# Mutational analysis of an antibody Fv against a CXXX repeat peptide modification system protein

The binder covered a largely helical surface of a Lachnospiraceae CXXX repeat peptide modification system protein, where aliphatic side chains lay among acidic residues and lysines, with further contacts on a loop and strands. All structures and binding outcomes described here were predicted by computation, not measured.

Target sequence: MKQINLKSISVEESKEVEKIYEDLNTSKVLFKLLATSDKEYIRNELLYCDIKKDYEIAQKKYSNWWSDIVERYGLDKSKQQEYVVDFNSHVIFKFQE

Starting Fv: VH: QVQLVQSGAEVKKPGSSVKVSCKASGYSFTKSTLHWVRQAPGQGLEWMGWIYARGSITQYNEKFKGRVTITADKSTSTAYMELSSLRSEDTAVYYCARLQLGFDYWGQGTTVTVSS VL: DIQMTQSPSSLSASVGDRVTITCKASQNVGDFLAWYQQKPGKAPKSLISSASPYHSGVPSRFSGSGSGTDFTLTISSLQPEDFATYFCQQYYGFPVTFGQGTKVEIK

Numbering is sequential along each chain. Binder residues are labelled heavy or light, and all others belong to the target. Each variant was built on and compared with the best design so far, termed the parent sequence.

(1) Heavy Ser32→Ile replaced a CDR-H1 serine that grazed Thr26. With this mutation, predicted affinity rose, and the variant became the parent sequence. Isoleucine also only grazed Thr26, so the benefit may have been indirect: heavy Gln100 now met Glu22, heavy Leu101 met Tyr21, and light Phe32 met Lys28.

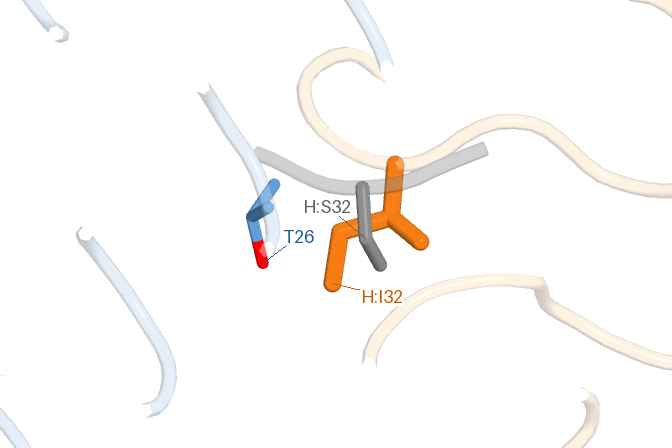
Heavy Ser32→Ile beside Thr26, with the old side chain gray, the new one orange and the target blue. Only one of the repeated predictions is pictured each time, with dashes for its possible hydrogen bonds; the text counts only contacts that most of the models share.

(2) Heavy Gly55→Leu, heavy Thr58→Tyr and light Ser52→Trp were combined. The glycine had brushed Leu47 and the serine Tyr21 and Phe87, while the threonine had no stable contact. The additions were predicted to weaken binding and were dropped. Leucine packed against Leu47 and tryptophan against Tyr21 and Phe87, and tyrosine skimmed Tyr41. However, three neighbouring CDR-H2 residues lost contacts, suggesting that the added bulk displaced existing packing.

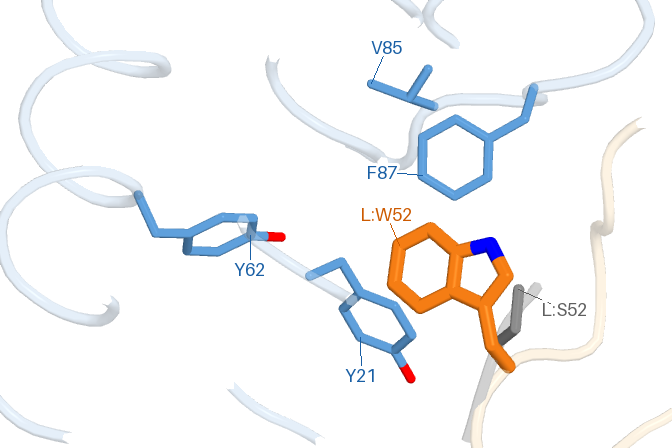
Light Ser52→Trp with Tyr21, Tyr62, Val85 and Phe87.

(3) Heavy Lys31→Thr, light Phe32→Tyr and light Tyr54→Phe altered residues that had, respectively, grazed Thr26 and Leu30, packed against Lys28 and Lys32, and rested on Asp86. So modified, the binder fell in computed affinity and was set aside. Both target lysines remained covered, but light Phe54 had no steady partner and the binder shifted, losing packing elsewhere that may have mattered.

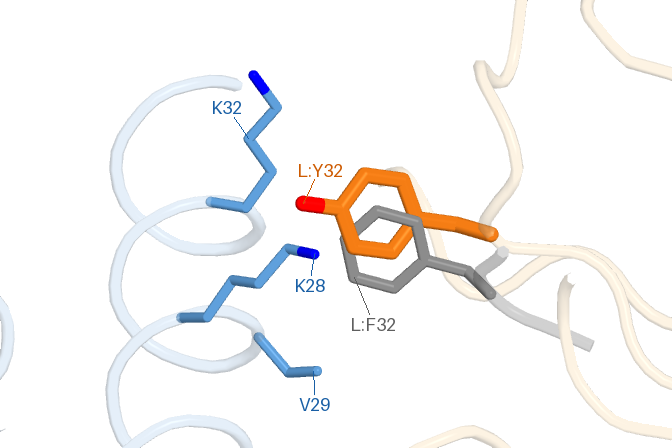
Light Phe32→Tyr with Lys28, Val29 and Lys32.

(4) Heavy Thr33→Leu, light Phe32→Trp and light Ser52→Asp came together. The threonine had lain against target Leu33, the phenylalanine against Lys28 and Lys32, and the serine loosely by Tyr21 and Phe87. This set improved predicted binding and was carried forward. In a shifted pose, leucine reached Leu30 as well, tryptophan kept both lysines, and aspartate hydrogen-bonded to Tyr21. Heavy Arg98 gained a salt bridge to Glu22. Wider hydrophobic cover and better polar pairing may both have contributed.

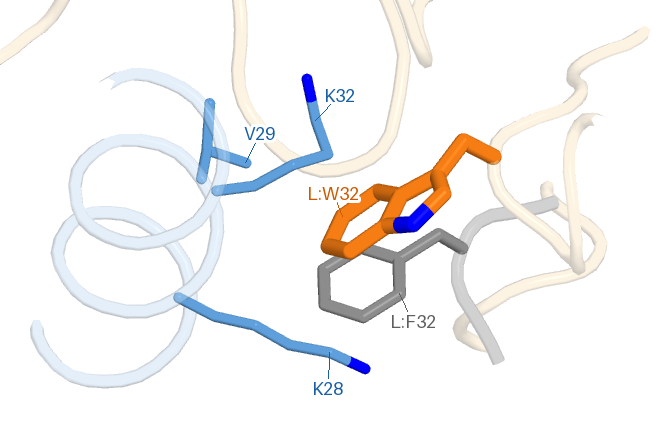
Light Phe32→Trp with Lys28, Val29 and Lys32.

(5) Heavy Ile57→Leu changed a CDR-H2 residue lying on Tyr41 and Leu47. It left modelled binding about as it was, and the parent sequence stood. Leucine kept both partners and, like heavy Trp50, reached Ile42. The site apparently accepted either aliphatic isomer.

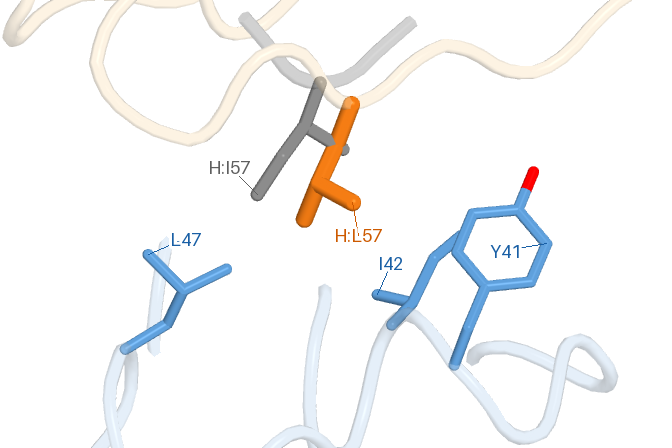
Heavy Ile57→Leu with Tyr41, Ile42 and Leu47.

(6) Heavy Ile32→Leu, heavy Leu101→Val and light Tyr92→Phe were introduced. The isoleucine had contacted Glu22 and Thr26, and the leucine Asn25; the tyrosine had touched Thr36 and made a backbone hydrogen bond with Lys32. Predicted engagement waned sharply, and the variant was discarded. It could not be placed reliably on the target, so contacts offered no explanation.

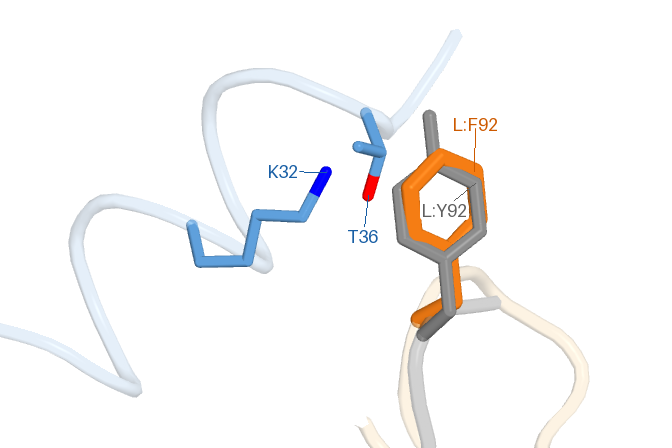
Light Tyr92→Phe with Lys32 and Thr36.

(7) Heavy Leu33→Trp enlarged a side chain seated on target Leu30 and Leu33. When the binder carried it, expected affinity fell steeply, so leucine was retained. Tryptophan touched the same pair, but despite gains elsewhere, heavy Trp50 lost target Leu33 and heavy Ile57 lost Tyr41. The indole was probably too large to fit without disturbing CDR-H2.

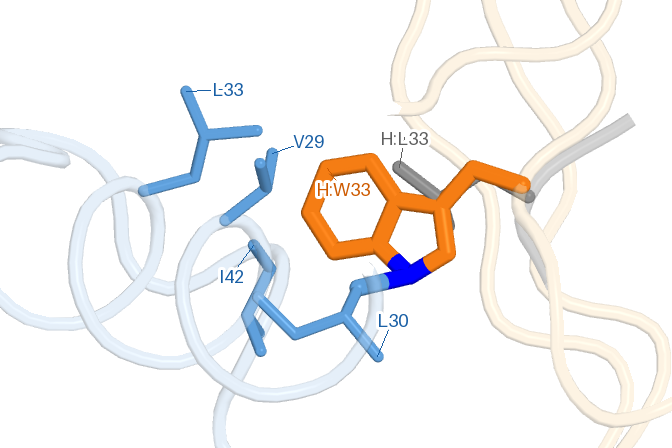
Heavy Leu33→Trp with target Val29, Leu30, Leu33 and Ile42.

(8) Heavy Ile32→Arg, heavy Arg54→Gln and heavy Leu101→Arg replaced, in order, packing on Glu22 and Thr26, salt bridges to Asp50 and Asp54, and packing on Asn25. Adding them made predicted binding weaker, and none was kept. Heavy Arg32 paired with Asp23 and heavy Arg101 lay against Tyr21 and Asn25, but glutamine found no lasting contact. One new salt bridge perhaps failed to repay the two removed.

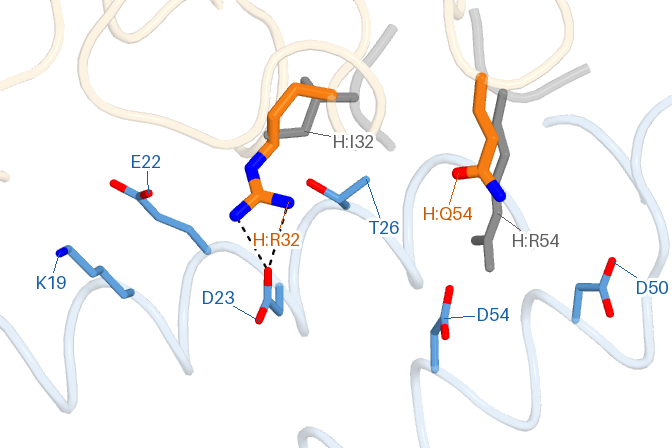
Heavy Ile32→Arg and heavy Arg54→Gln with Glu22, Asp23, Asp50 and Asp54.

(9) Heavy Tyr27→Arg, heavy Leu99→Ile and light Tyr54→Ile changed residues that had, respectively, brushed Glu22, packed against Val29, and covered Val84 and Phe95. The modified binder dropped greatly in computed affinity and was not retained. Arginine formed salt bridges with Glu22 and Asp23, and light Ile54 kept both strand contacts, but heavy Ile99 lost Val29. Branching nearer the backbone may have left it short of the helix.

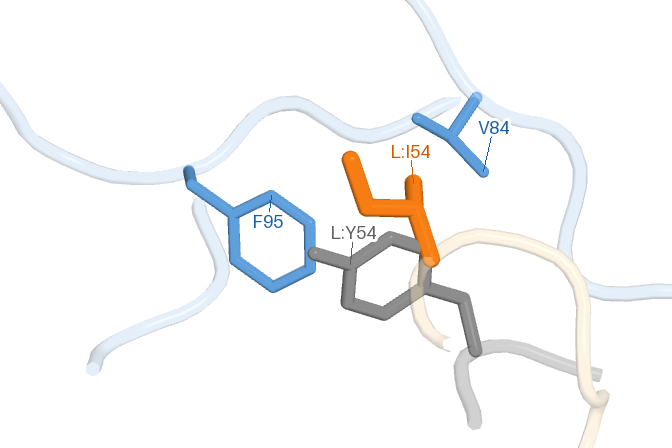
Light Tyr54→Ile with Val84 and Phe95.

(10) Heavy Arg54→Tyr accompanied light Ala51→Glu and light Asp52→Trp. The arginine had paired with Asp50 and Asp54, the alanine had skimmed Lys28, and the aspartate had hydrogen-bonded to Tyr21. The combination severely impaired predicted binding and was dropped. Tyrosine met Leu47 and hydrogen-bonded to Asp50, glutamate paired with Lys28, and tryptophan covered Tyr21 and Phe87. These gains seemingly could not replace the original salt bridges and the hydrogen bond to Tyr21.

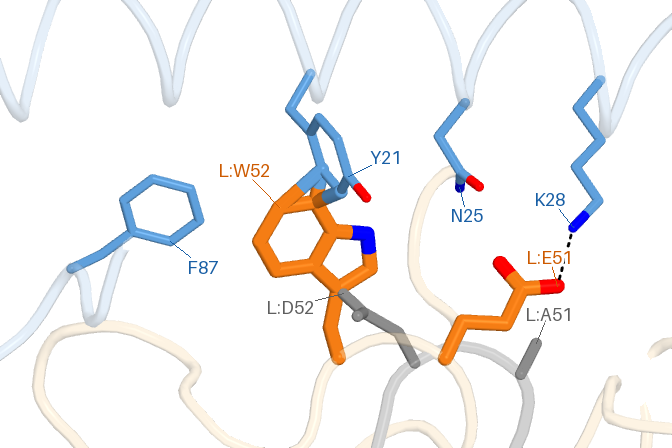
Light Asp52→Trp and light Ala51→Glu with Tyr21, Asn25, Lys28 and Phe87.

(11) Heavy Gly55→Tyr, heavy Ile57→Leu and heavy Leu101→Thr were combined. The glycine had lacked a stable contact, the isoleucine had touched Tyr41 and Leu47, and the leucine Asn25. The mutations strengthened modelled binding and entered the parent sequence. Tyrosine spanned Leu47, Asp50, Ile51 and Asp54, hydrogen-bonding to the last. Heavy Leu57 kept both partners, threonine only grazed Tyr21 and Asn25, and heavy Lys31 gained a salt bridge to Asp23. A hydroxyl-tipped ring plausibly suited the mixed aliphatic and acidic patch, although no variant isolated its effect.

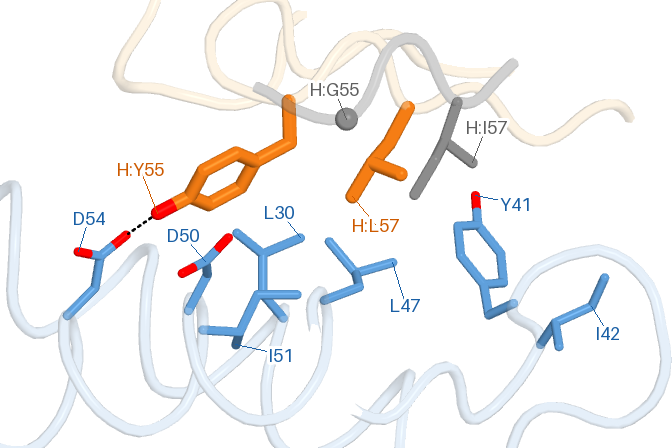
Heavy Ile57→Leu and heavy Gly55→Tyr with Tyr41, Leu47, Asp50, Ile51 and Asp54.

(12) Heavy Tyr55→Ile, light Asp52→Met and light Pro53→Tyr replaced that ring, the hydrogen-bond partner of Tyr21, and a proline brushing Phe95. Computed engagement diminished greatly, and the parent sequence was kept. The binder shifted, with isoleucine on Tyr41, methionine on Phe95, and light Tyr53 hydrogen-bonded to Glu18 and Glu22. Losing the ring's broad packing and the hydrogen bonds to Asp54 and Tyr21 probably outweighed these additions.

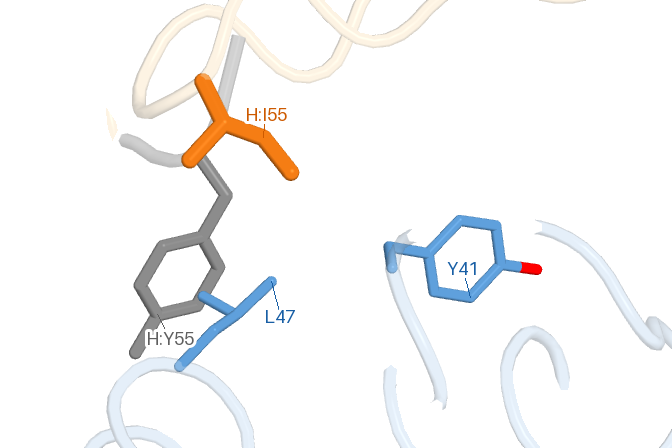
Heavy Tyr55→Ile with Tyr41 and Leu47, the old binder laid onto the new pose.

(13) Heavy Tyr52→Arg, heavy Gln59→Tyr and light Trp32→Lys were made together. The tyrosine had covered Thr26 and Leu30, the glutamine had grazed target Leu33 and Tyr41, and the tryptophan had spanned Lys28, Val29 and Lys32. With these mutations, predicted affinity fell sharply, and they were discarded. No dependable pose emerged, leaving the cause uncertain, but exchanging two rings for cations may have removed packing and brought like charges together.

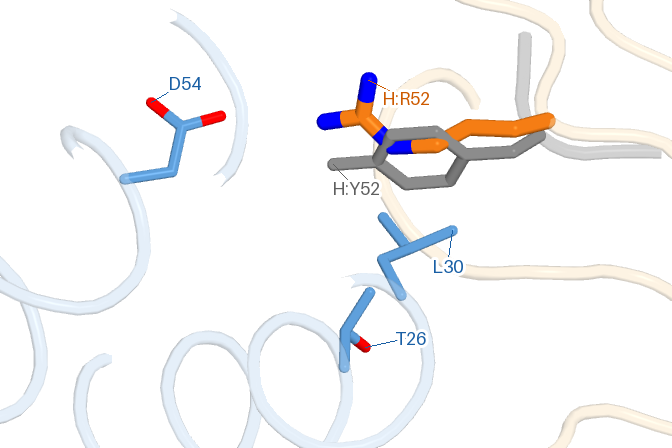
Heavy Tyr52→Arg with Thr26, Leu30 and Asp54, the variant laid onto the earlier design's pose.

(14) Heavy Thr58→Val, heavy Arg98→Pro and light Gly93→Arg altered residues that had made, respectively, a backbone hydrogen bond with Tyr41, a salt bridge to Glu22, and slight contact with Lys32. Adding them was predicted to make binding much weaker, and none was adopted. Light Arg93 paired with Asp38, but the pose moved and neither valine nor proline held a contact. Proline removed a charge pair and may also have distorted CDR-H3.

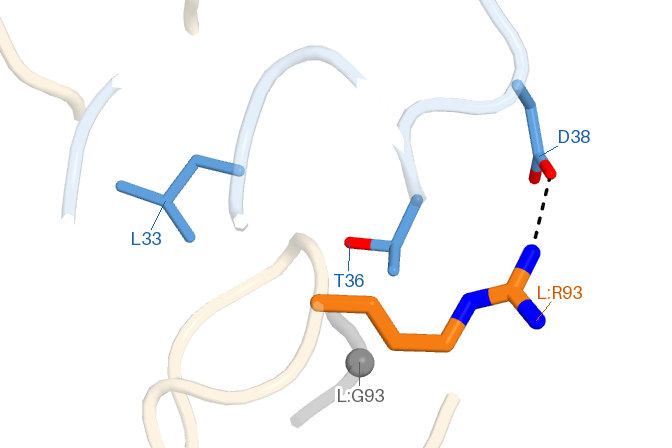
Light Gly93→Arg with target Leu33, Thr36 and Asp38.

(15) Heavy Leu33→Lys, heavy Tyr55→Pro and light Gly93→Ala changed the leucine on Leu30, the tyrosine across Leu47, Asp50, Ile51 and Asp54, and the glycine beside Lys32. Thus modified, the binder had far lower predicted affinity and was set aside. Its placement was too uncertain to assign contacts, though a charge facing leucines and the loss of the ring were plausible causes.

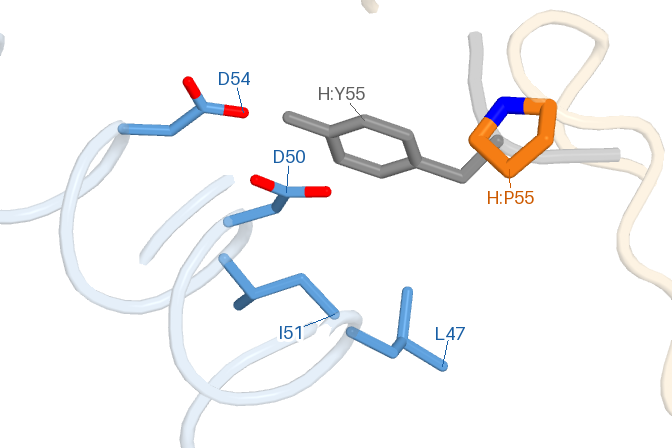
Heavy Tyr55→Pro with Leu47, Asp50, Ile51 and Asp54, the variant laid onto the earlier design's pose.

Variant 11 was the best overall, with a confidently modelled interface and predicted binding far better than at the start. It carried heavy Ser32→Ile, Thr33→Leu, Gly55→Tyr, Ile57→Leu and Leu101→Thr, together with light Phe32→Trp and Ser52→Asp.

Final Fv: VH: QVQLVQSGAEVKKPGSSVKVSCKASGYSFTKILLHWVRQAPGQGLEWMGWIYARYSLTQYNEKFKGRVTITADKSTSTAYMELSSLRSEDTAVYYCARLQTGFDYWGQGTTVTVSS VL: DIQMTQSPSSLSASVGDRVTITCKASQNVGDWLAWYQQKPGKAPKSLISSADPYHSGVPSRFSGSGSGTDFTLTISSLQPEDFATYFCQQYYGFPVTFGQGTKVEIK

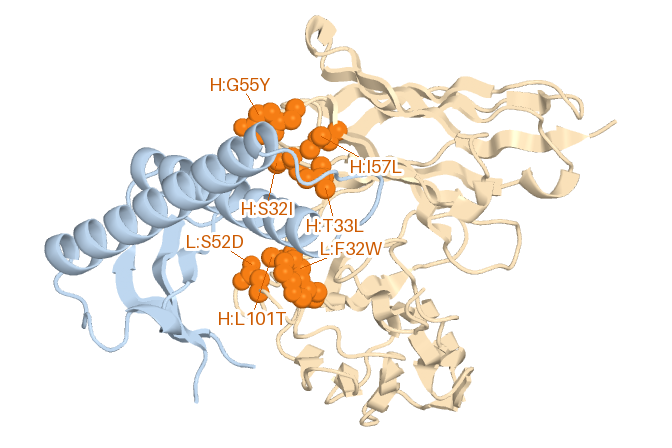
The final complex, with the target pale blue, the binder pale orange and side chains that differ from the start as orange spheres.

The predictions favoured medium-sized aliphatic side chains against the target's hydrophobic residues: heavy Leu33 on Leu30, heavy Leu99 on Val29, and leucine or isoleucine at heavy 57 on Tyr41 and Leu47. Heavy 32 fared better as isoleucine than as serine. Aromatic rings suited the broader patches, with heavy Tyr52 on Thr26 and Leu30, heavy Tyr55 between Leu47 and Asp54, light Trp32 across Lys28 and Lys32, and light Tyr54 on the strands. The favoured polar pairs joined heavy Lys31, Arg54 and Arg98 to target Asp23, Asp54 and Glu22, respectively, and light Asp52 to Tyr21.

The predictions argued most directly against tryptophan at heavy 33. Combined mutations also cautioned against removing the paired arginines, placing large hydrophobic residues at light 52, and putting charges or proline at the main packing positions. New contacts seldom improved predicted binding when they came at the expense of these anchors.